# Antibody Fv variants against a bacterial glutaredoxin

The target was a bacterial glutaredoxin (residues unprefixed): MDEALSQRIQGLIEGHRVVLFMKGNKMFPQCGFSAQVLGILKEVGVDFEAHNILADPELRQGLKEYSNWPTFPQLYVKGKLVGGCDIVTQLYESGDLVPLLQQDA

The starting Fv (heavy chain H:, light chain L:, each numbered sequentially): VH: QVQLVQSGAEVKKPGASVKVSCKASGYTNGVVLDEWVRQAPRQGLEWMGEIYPDFGIIRLNQKFKDRVTMTRDTSTSTVYMELSSLRSEDTAVYYCARIIPALHEHYWGQGTLVTVSS VL: DIVMTQTPLSLSVTPGQPASISCRSSQSLVRPGGINQLYWYLHKPGQPPQLLIYEASNRASGVPDRFSGSGSGTDFTLKISRVEAEDVGVYYCMQVYELPHTFGGGTKVEIK

The structures and binding effects described here, however plausible, were computed and not measured.

## Design 1: H:D54Y

H:D54Y ranked far worse than the start, which remained the current lead. In CDR-H2, H:D54 had formed a backbone hydrogen bond with K78. The variant could not be placed reliably, so a poor fit for the bulky ring was only a guess.

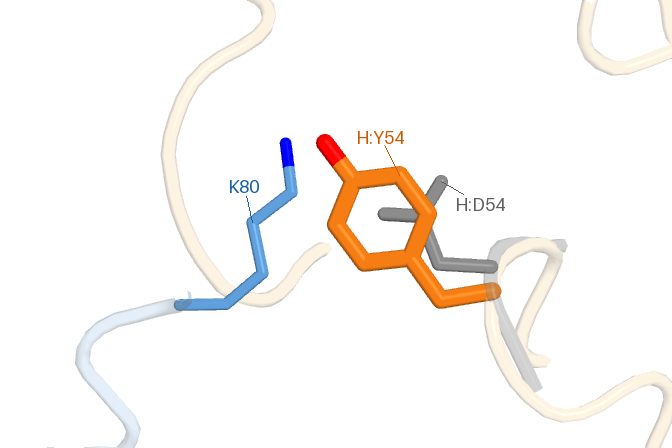
H:D54Y laid onto the earlier pose near K80, with the old side chain gray, the new one orange and the target's residues blue. Dashes in these pictures mark polar contacts in a single prediction; the description keeps to bonds found in a majority of the models.

## Design 2: L:G33M

Predicted affinity rose with L:G33M, and this design became the current lead. The CDR-L1 glycine had made no persistent contact, whereas methionine lay against C85 and T89. Its flexible, nonpolar side chain probably covered surface that glycine could not reach.

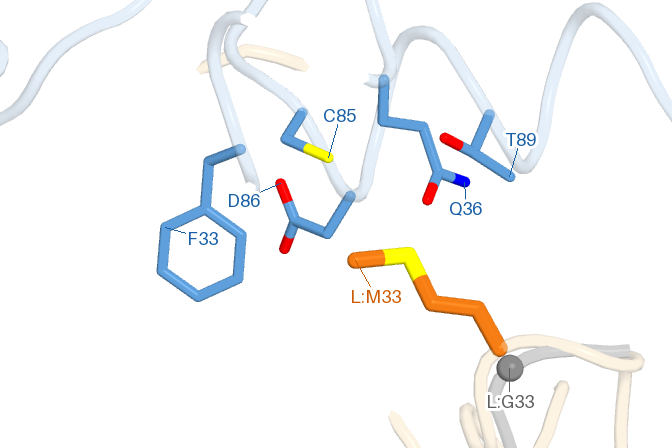
L:G33M with target residues Q36, C85, D86 and T89.

## Design 3: H:N29R + H:R59H

The calculation favored H:N29R + H:R59H, and both mutations were carried forward. In CDR-H1, H:R29 preserved asparagine's packing against Y66 and its hydrogen bonds to the Y66 and L81 backbones, while adding another hydrogen bond to Y66. In CDR-H2, H:H59 hydrogen-bonded to D96, replacing a salt bridge to that residue and a bond to the G95 backbone.

Elsewhere, H:V31 gained contact with L81, H:F55 with Q103 and H:P101 with I87, while H:Y52 let go of D96. This comparison could not separate the two mutations.

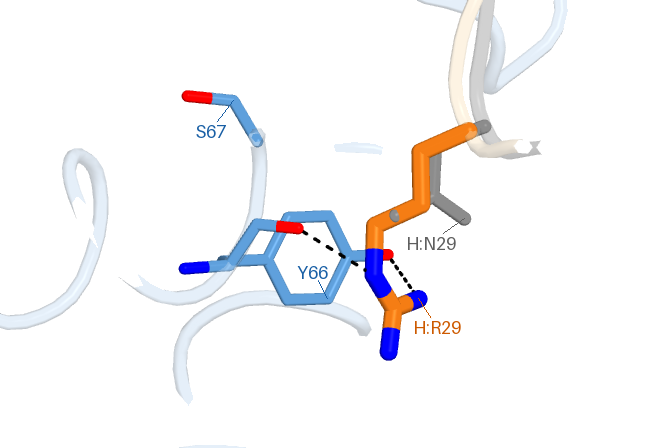
H:N29R beside target residues Y66 and S67.

## Design 4: H:R29N

The reversion H:R29N was predicted to bind more weakly than the current lead, so arginine stayed. Asparagine kept the backbone bonds but lost the extra bond to Y66, and a distant salt bridge from L:R31 to E93 also disappeared. This isolated a benefit of arginine, plausibly its longer reach toward the tyrosine.

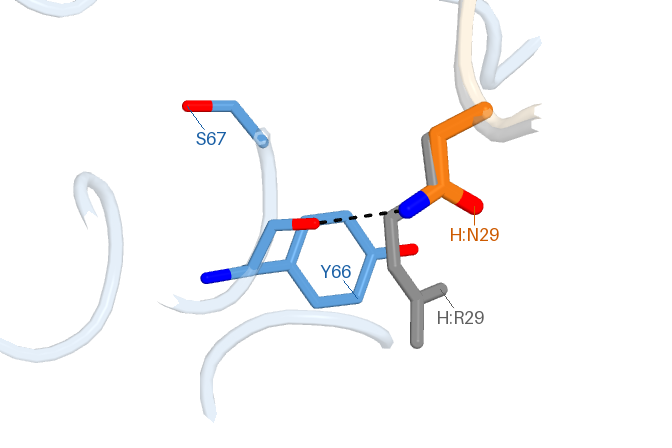
H:R29N beside target residues Y66 and S67.

## Design 5: H:Y52V + L:M33W

Predicted affinity fell sharply with H:Y52V + L:M33W, and neither was kept. In CDR-H2, H:Y52 had rested on L100, but valine only grazed D96. L:W33 retained methionine's contact with Q36 while losing C85 and T89. Valine may have been too short, or tryptophan too broad and rigid.

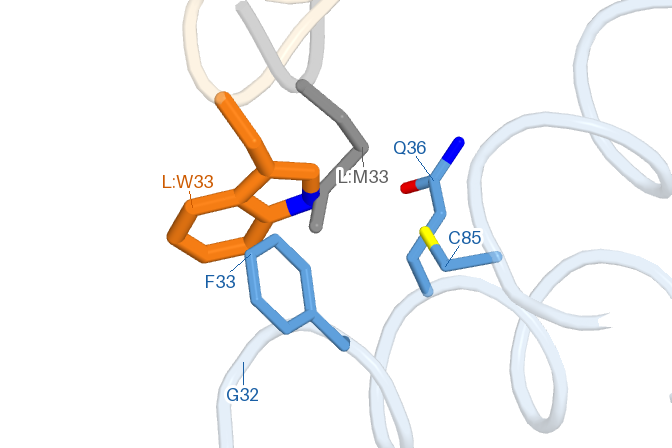
L:M33W near target residues F33, Q36 and C85, with the old binder laid onto the new pose.

## Design 6: H:T28Q + H:A102M

H:T28Q + H:A102M was computed to be strongly unfavorable and was dropped. H:T28 had made a backbone hydrogen bond with K80, and H:A102 in CDR-H3 had sat against L81. No dependable pose emerged. Methionine might have crowded a space suited to alanine, but its effect was not isolated.

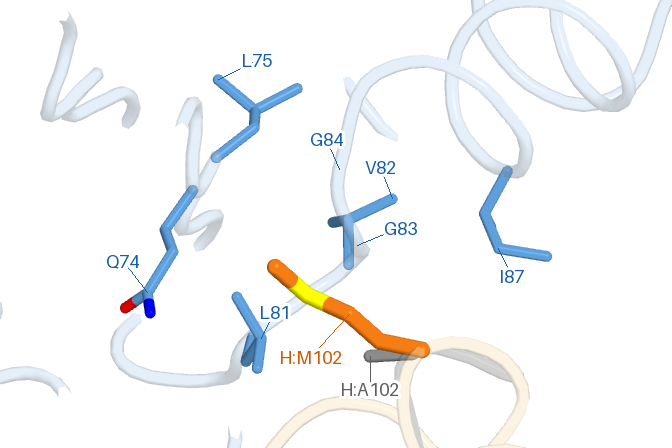
H:A102M laid onto the earlier pose among target residues L81, V82, G83 and I87.

## Design 7: H:Y27Q

H:Y27Q ranked about level with the current lead, which was retained. The CDR-H1 tyrosine had only brushed K80, and glutamine made no lasting contact, suggesting that the ring contributed little.

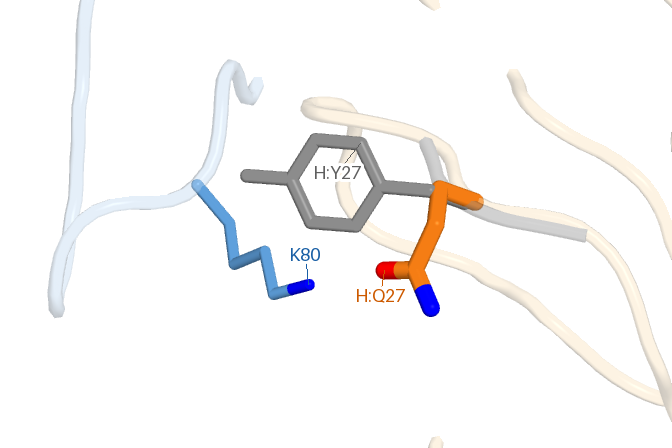
H:Y27Q near target residue K80.

## Design 8: H:R29P + H:H59R

The calculation disfavored H:R29P + H:H59R, leaving the current lead in place. The antibody adopted a different pose, with proline against N68 instead of arginine's bonds to Y66 and L81. H:R59 hydrogen-bonded to S94 and lay against D96, histidine's former bonding partner. The rearrangement obscured each mutation's share.

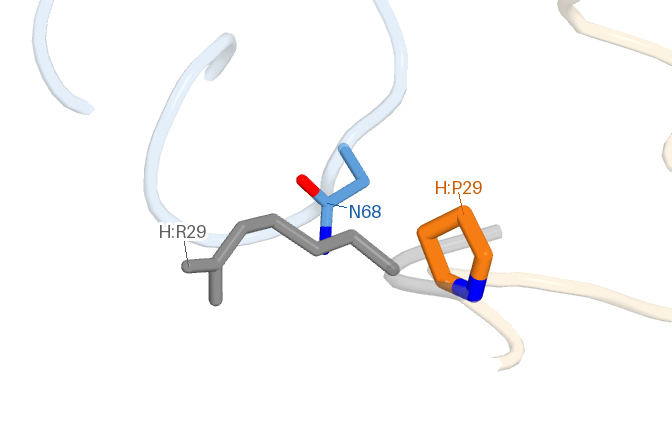
H:R29P near target residue N68, with the old binder laid onto the new pose.

## Design 9: H:Y27D

H:Y27D was predicted to bind much more weakly and was set aside. The pose shifted, exchanging a marginal contact with K80 for one with N68. H:T28 lost its bond to K80 and H:R29 both bonds to Y66, although H:V31 and H:Y52 found new packing. Since glutamine had been tolerated, aspartate's charge or shorter side chain was a likelier cause than removal of the ring.

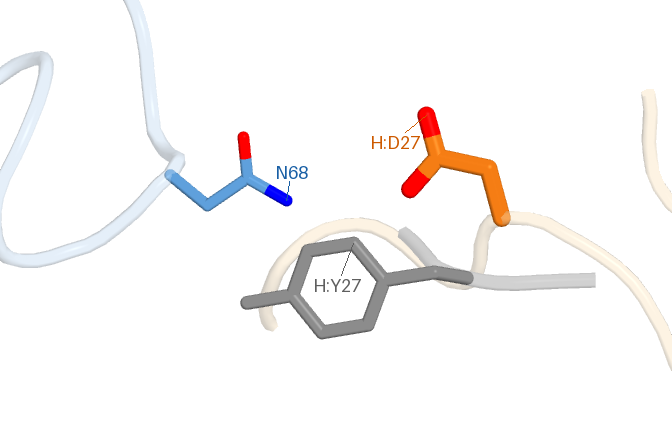
H:Y27D near target residue N68, with the old binder laid onto the new pose.

## Design 10: H:R29P

On its own, H:R29P ranked far worse and was not kept. No trustworthy pose showed what replaced arginine's contacts with Y66 and L81. Proline has no hydrogen-bond donor and constrains the backbone, which probably suited this closely paired stretch of CDR-H1 poorly.

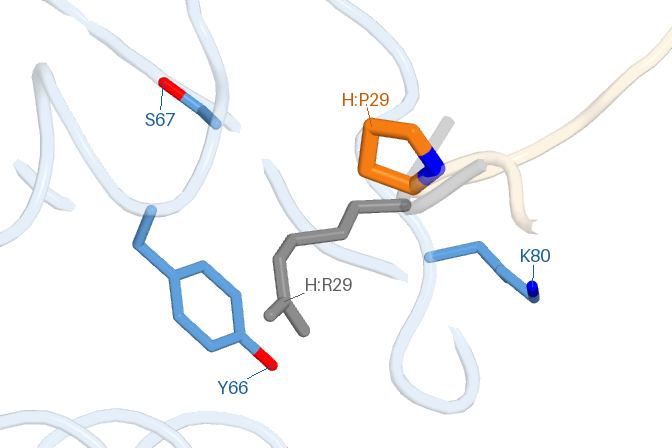
H:R29P laid onto the earlier pose near target residues Y66, S67 and K80.

## Design 11: H:F55R + H:H59F

With H:F55R + H:H59F, predicted affinity fell steeply, and the current lead stood. H:F55 had nestled against V77, K78 and L100. In a different pose, arginine instead met W69, L81 and I87, while H:F59 traded the D96 hydrogen bond for packing with L91, D96 and L100. Placing a charge on the largely nonpolar patch under H:F55 may have driven the move.

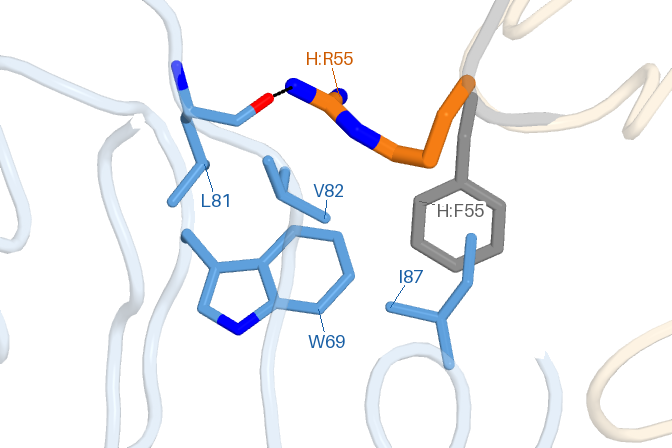
H:F55R near target residues W69, L81 and I87, with the old binder laid onto the new pose.

## Design 12: H:R29P + L:Q37L

H:R29P + L:Q37L was heavily disfavored by the calculation and was discarded. The pose shifted, and neither new residue held a steady contact. Arginine's bonds to Y66 and L81 vanished, as did the packing and hydrogen bond between L:Q37 in CDR-L1 and Q90. Leucine's side chain cannot form that bond, though proline alone could have accounted for the decline.

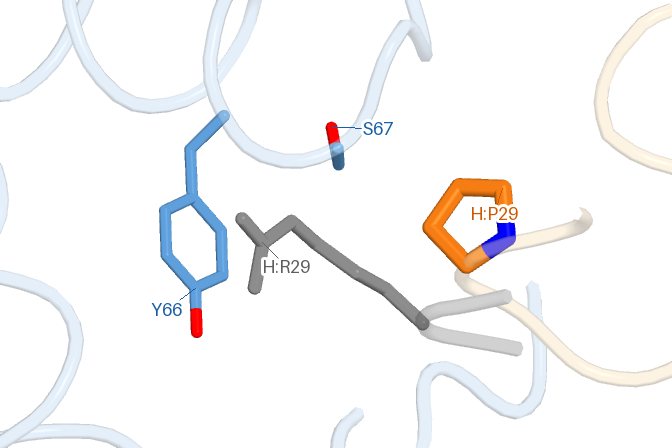
H:R29P with target residues Y66 and S67.

## Design 13: H:P101I + H:L103F

H:P101I + H:L103F was predicted to bind much more tightly and became the current lead. In CDR-H3, leucine had contacted only W69, whereas H:F103 spanned N68, W69 and L81. H:I101 replaced proline's packing against I87 with glancing contacts to V82, I87 and L91. H:Y52 regained D96 and L:R31 reached S94, while losses included the bond from H:H59 to D96.

Broader aromatic packing was a plausible explanation, but removing proline might also have relaxed the loop.

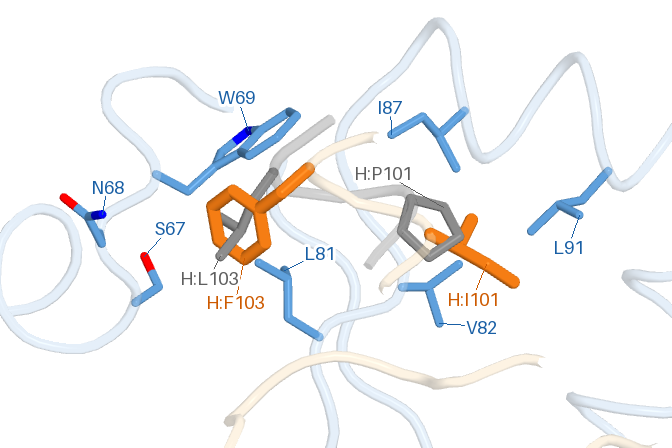
H:P101I + H:L103F among target residues N68, W69, L81, V82, I87 and L91.

## Design 14: H:G56Y + H:F103K

H:G56Y + H:F103K ranked worse and was not adopted. In CDR-H2, tyrosine skimmed A105, where glycine had had no regular partner. Lysine stayed against W69 and hydrogen-bonded to the S67 backbone, but lacked the ring's contacts with N68 and L81. Its aliphatic stem perhaps replaced the ring only in part.

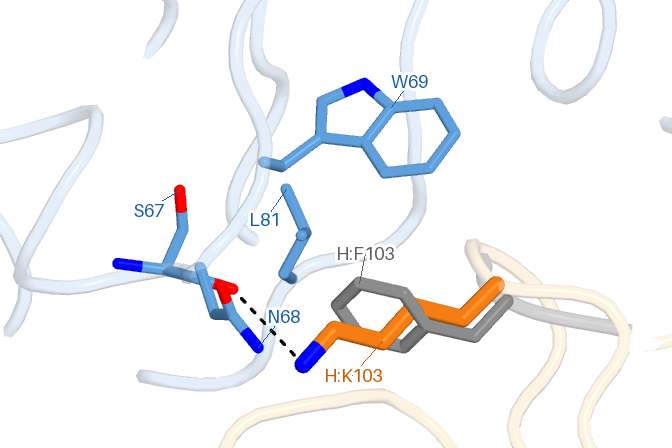
H:F103K with target residues S67, N68, W69 and L81.

## Design 15: H:H59Y

Predicted affinity was essentially unchanged by H:H59Y, so histidine stayed. It had been only lightly in contact with D96, and tyrosine was similarly loose against G95, D96 and P99. Neither ring appeared to contribute much.

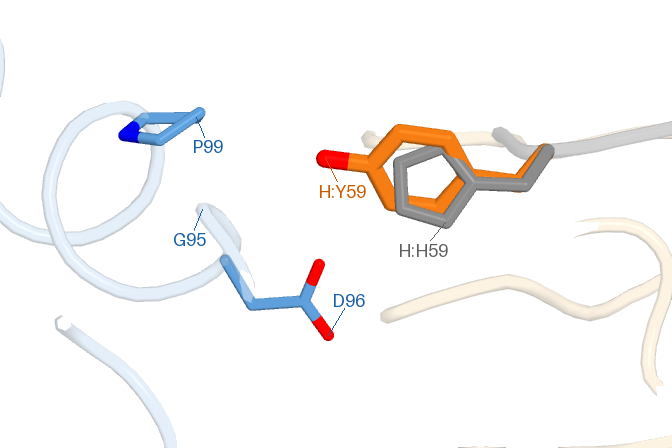
H:H59Y near target residues G95, D96 and P99.

## Design 16: H:F55Y + H:F103S

H:F55Y + H:F103S was computed to be very unfavorable, and neither mutation was retained. Tyrosine kept K78 and L100 but exchanged packing against V77 for a bond to its backbone. Serine scarcely reached W69 and lost N68 and L81. Uncovering that patch seemed costly, although a penalty from the tyrosine hydroxyl could not be excluded.

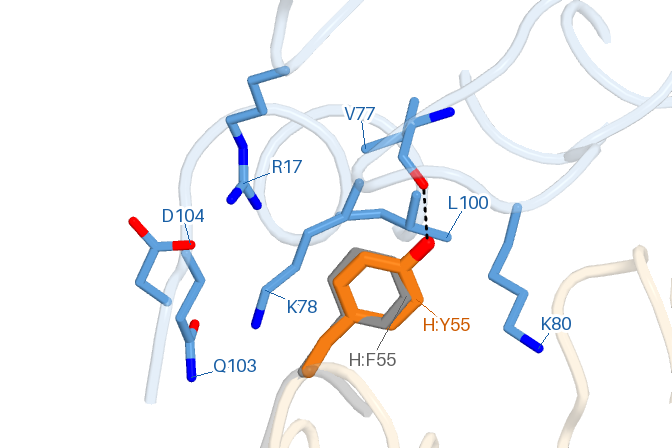
H:F55Y among target residues V77, K78, L100 and Q103.

## Design 17: H:G30T + H:H59R

H:G30T + H:H59R ranked about the same and did not replace the current lead. In CDR-H1, threonine settled against L81, where glycine had merely grazed K80 and L81, and H:R59 turned a faint D96 contact into a salt bridge. Meanwhile, H:R29 lost a bond to Y66 and H:F103 lost L81, possibly cancelling those gains.

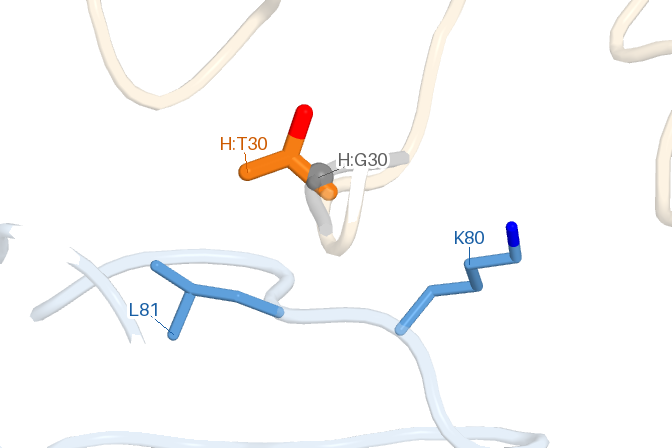
H:G30T beside target residues K80 and L81.

## Final design: H:N29R + H:R59H + H:P101I + H:L103F + L:G33M

Design 13 was the best overall, ranking far better than the start, with a confidently predicted interface.

Its sequence: VH: QVQLVQSGAEVKKPGASVKVSCKASGYTRGVVLDEWVRQAPRQGLEWMGEIYPDFGIIHLNQKFKDRVTMTRDTSTSTVYMELSSLRSEDTAVYYCARIIIAFHEHYWGQGTLVTVSS VL: DIVMTQTPLSLSVTPGQPASISCRSSQSLVRPMGINQLYWYLHKPGQPPQLLIYEASNRASGVPDRFSGSGSGTDFTLKISRVEAEDVGVYYCMQVYELPHTFGGGTKVEIK

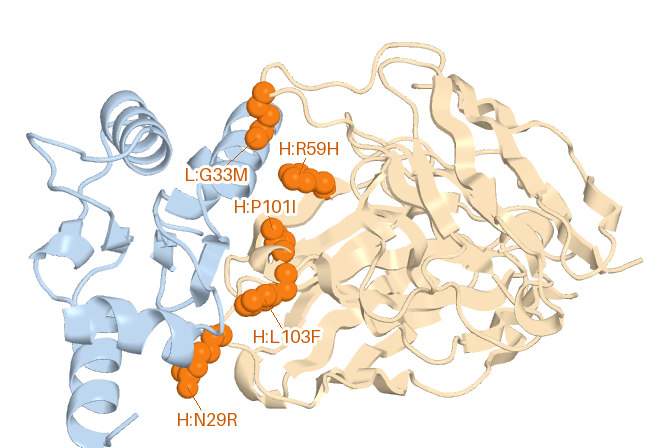
The final complex, with the target pale blue, the binder pale orange and side chains differing from the start as orange spheres.

The predictions favored a CDR-H1 whose backbone paired with the target strand at L81 through H:R29 and H:V31, with arginine also bonding to Y66. In CDR-H2, they favored aromatic residues, H:Y52 against D96 and L100 and H:F55 against V77, K78 and L100, alongside H:D54 bonding to K78. In CDR-H3, the preferred combination was H:I101, a small H:A102 and an aromatic H:F103 covering N68, W69 and L81. The evidence for these aromatic and CDR-H3 preferences came from paired mutations. On the light chain, flexible, nonpolar L:M33 was favored, ending up along the helix at D86, T89, Q90 and E93.

Position H:59 appeared tolerant, and a salt bridge there brought no clear predicted advantage. The calculations argued against proline at H:29, aspartate at H:27 and tyrosine at H:54. With less certainty about the individual mutations, they also disfavored shrinking H:Y52, putting a charge at H:55, enlarging H:A102 or L:M33, and making H:103 small or polar.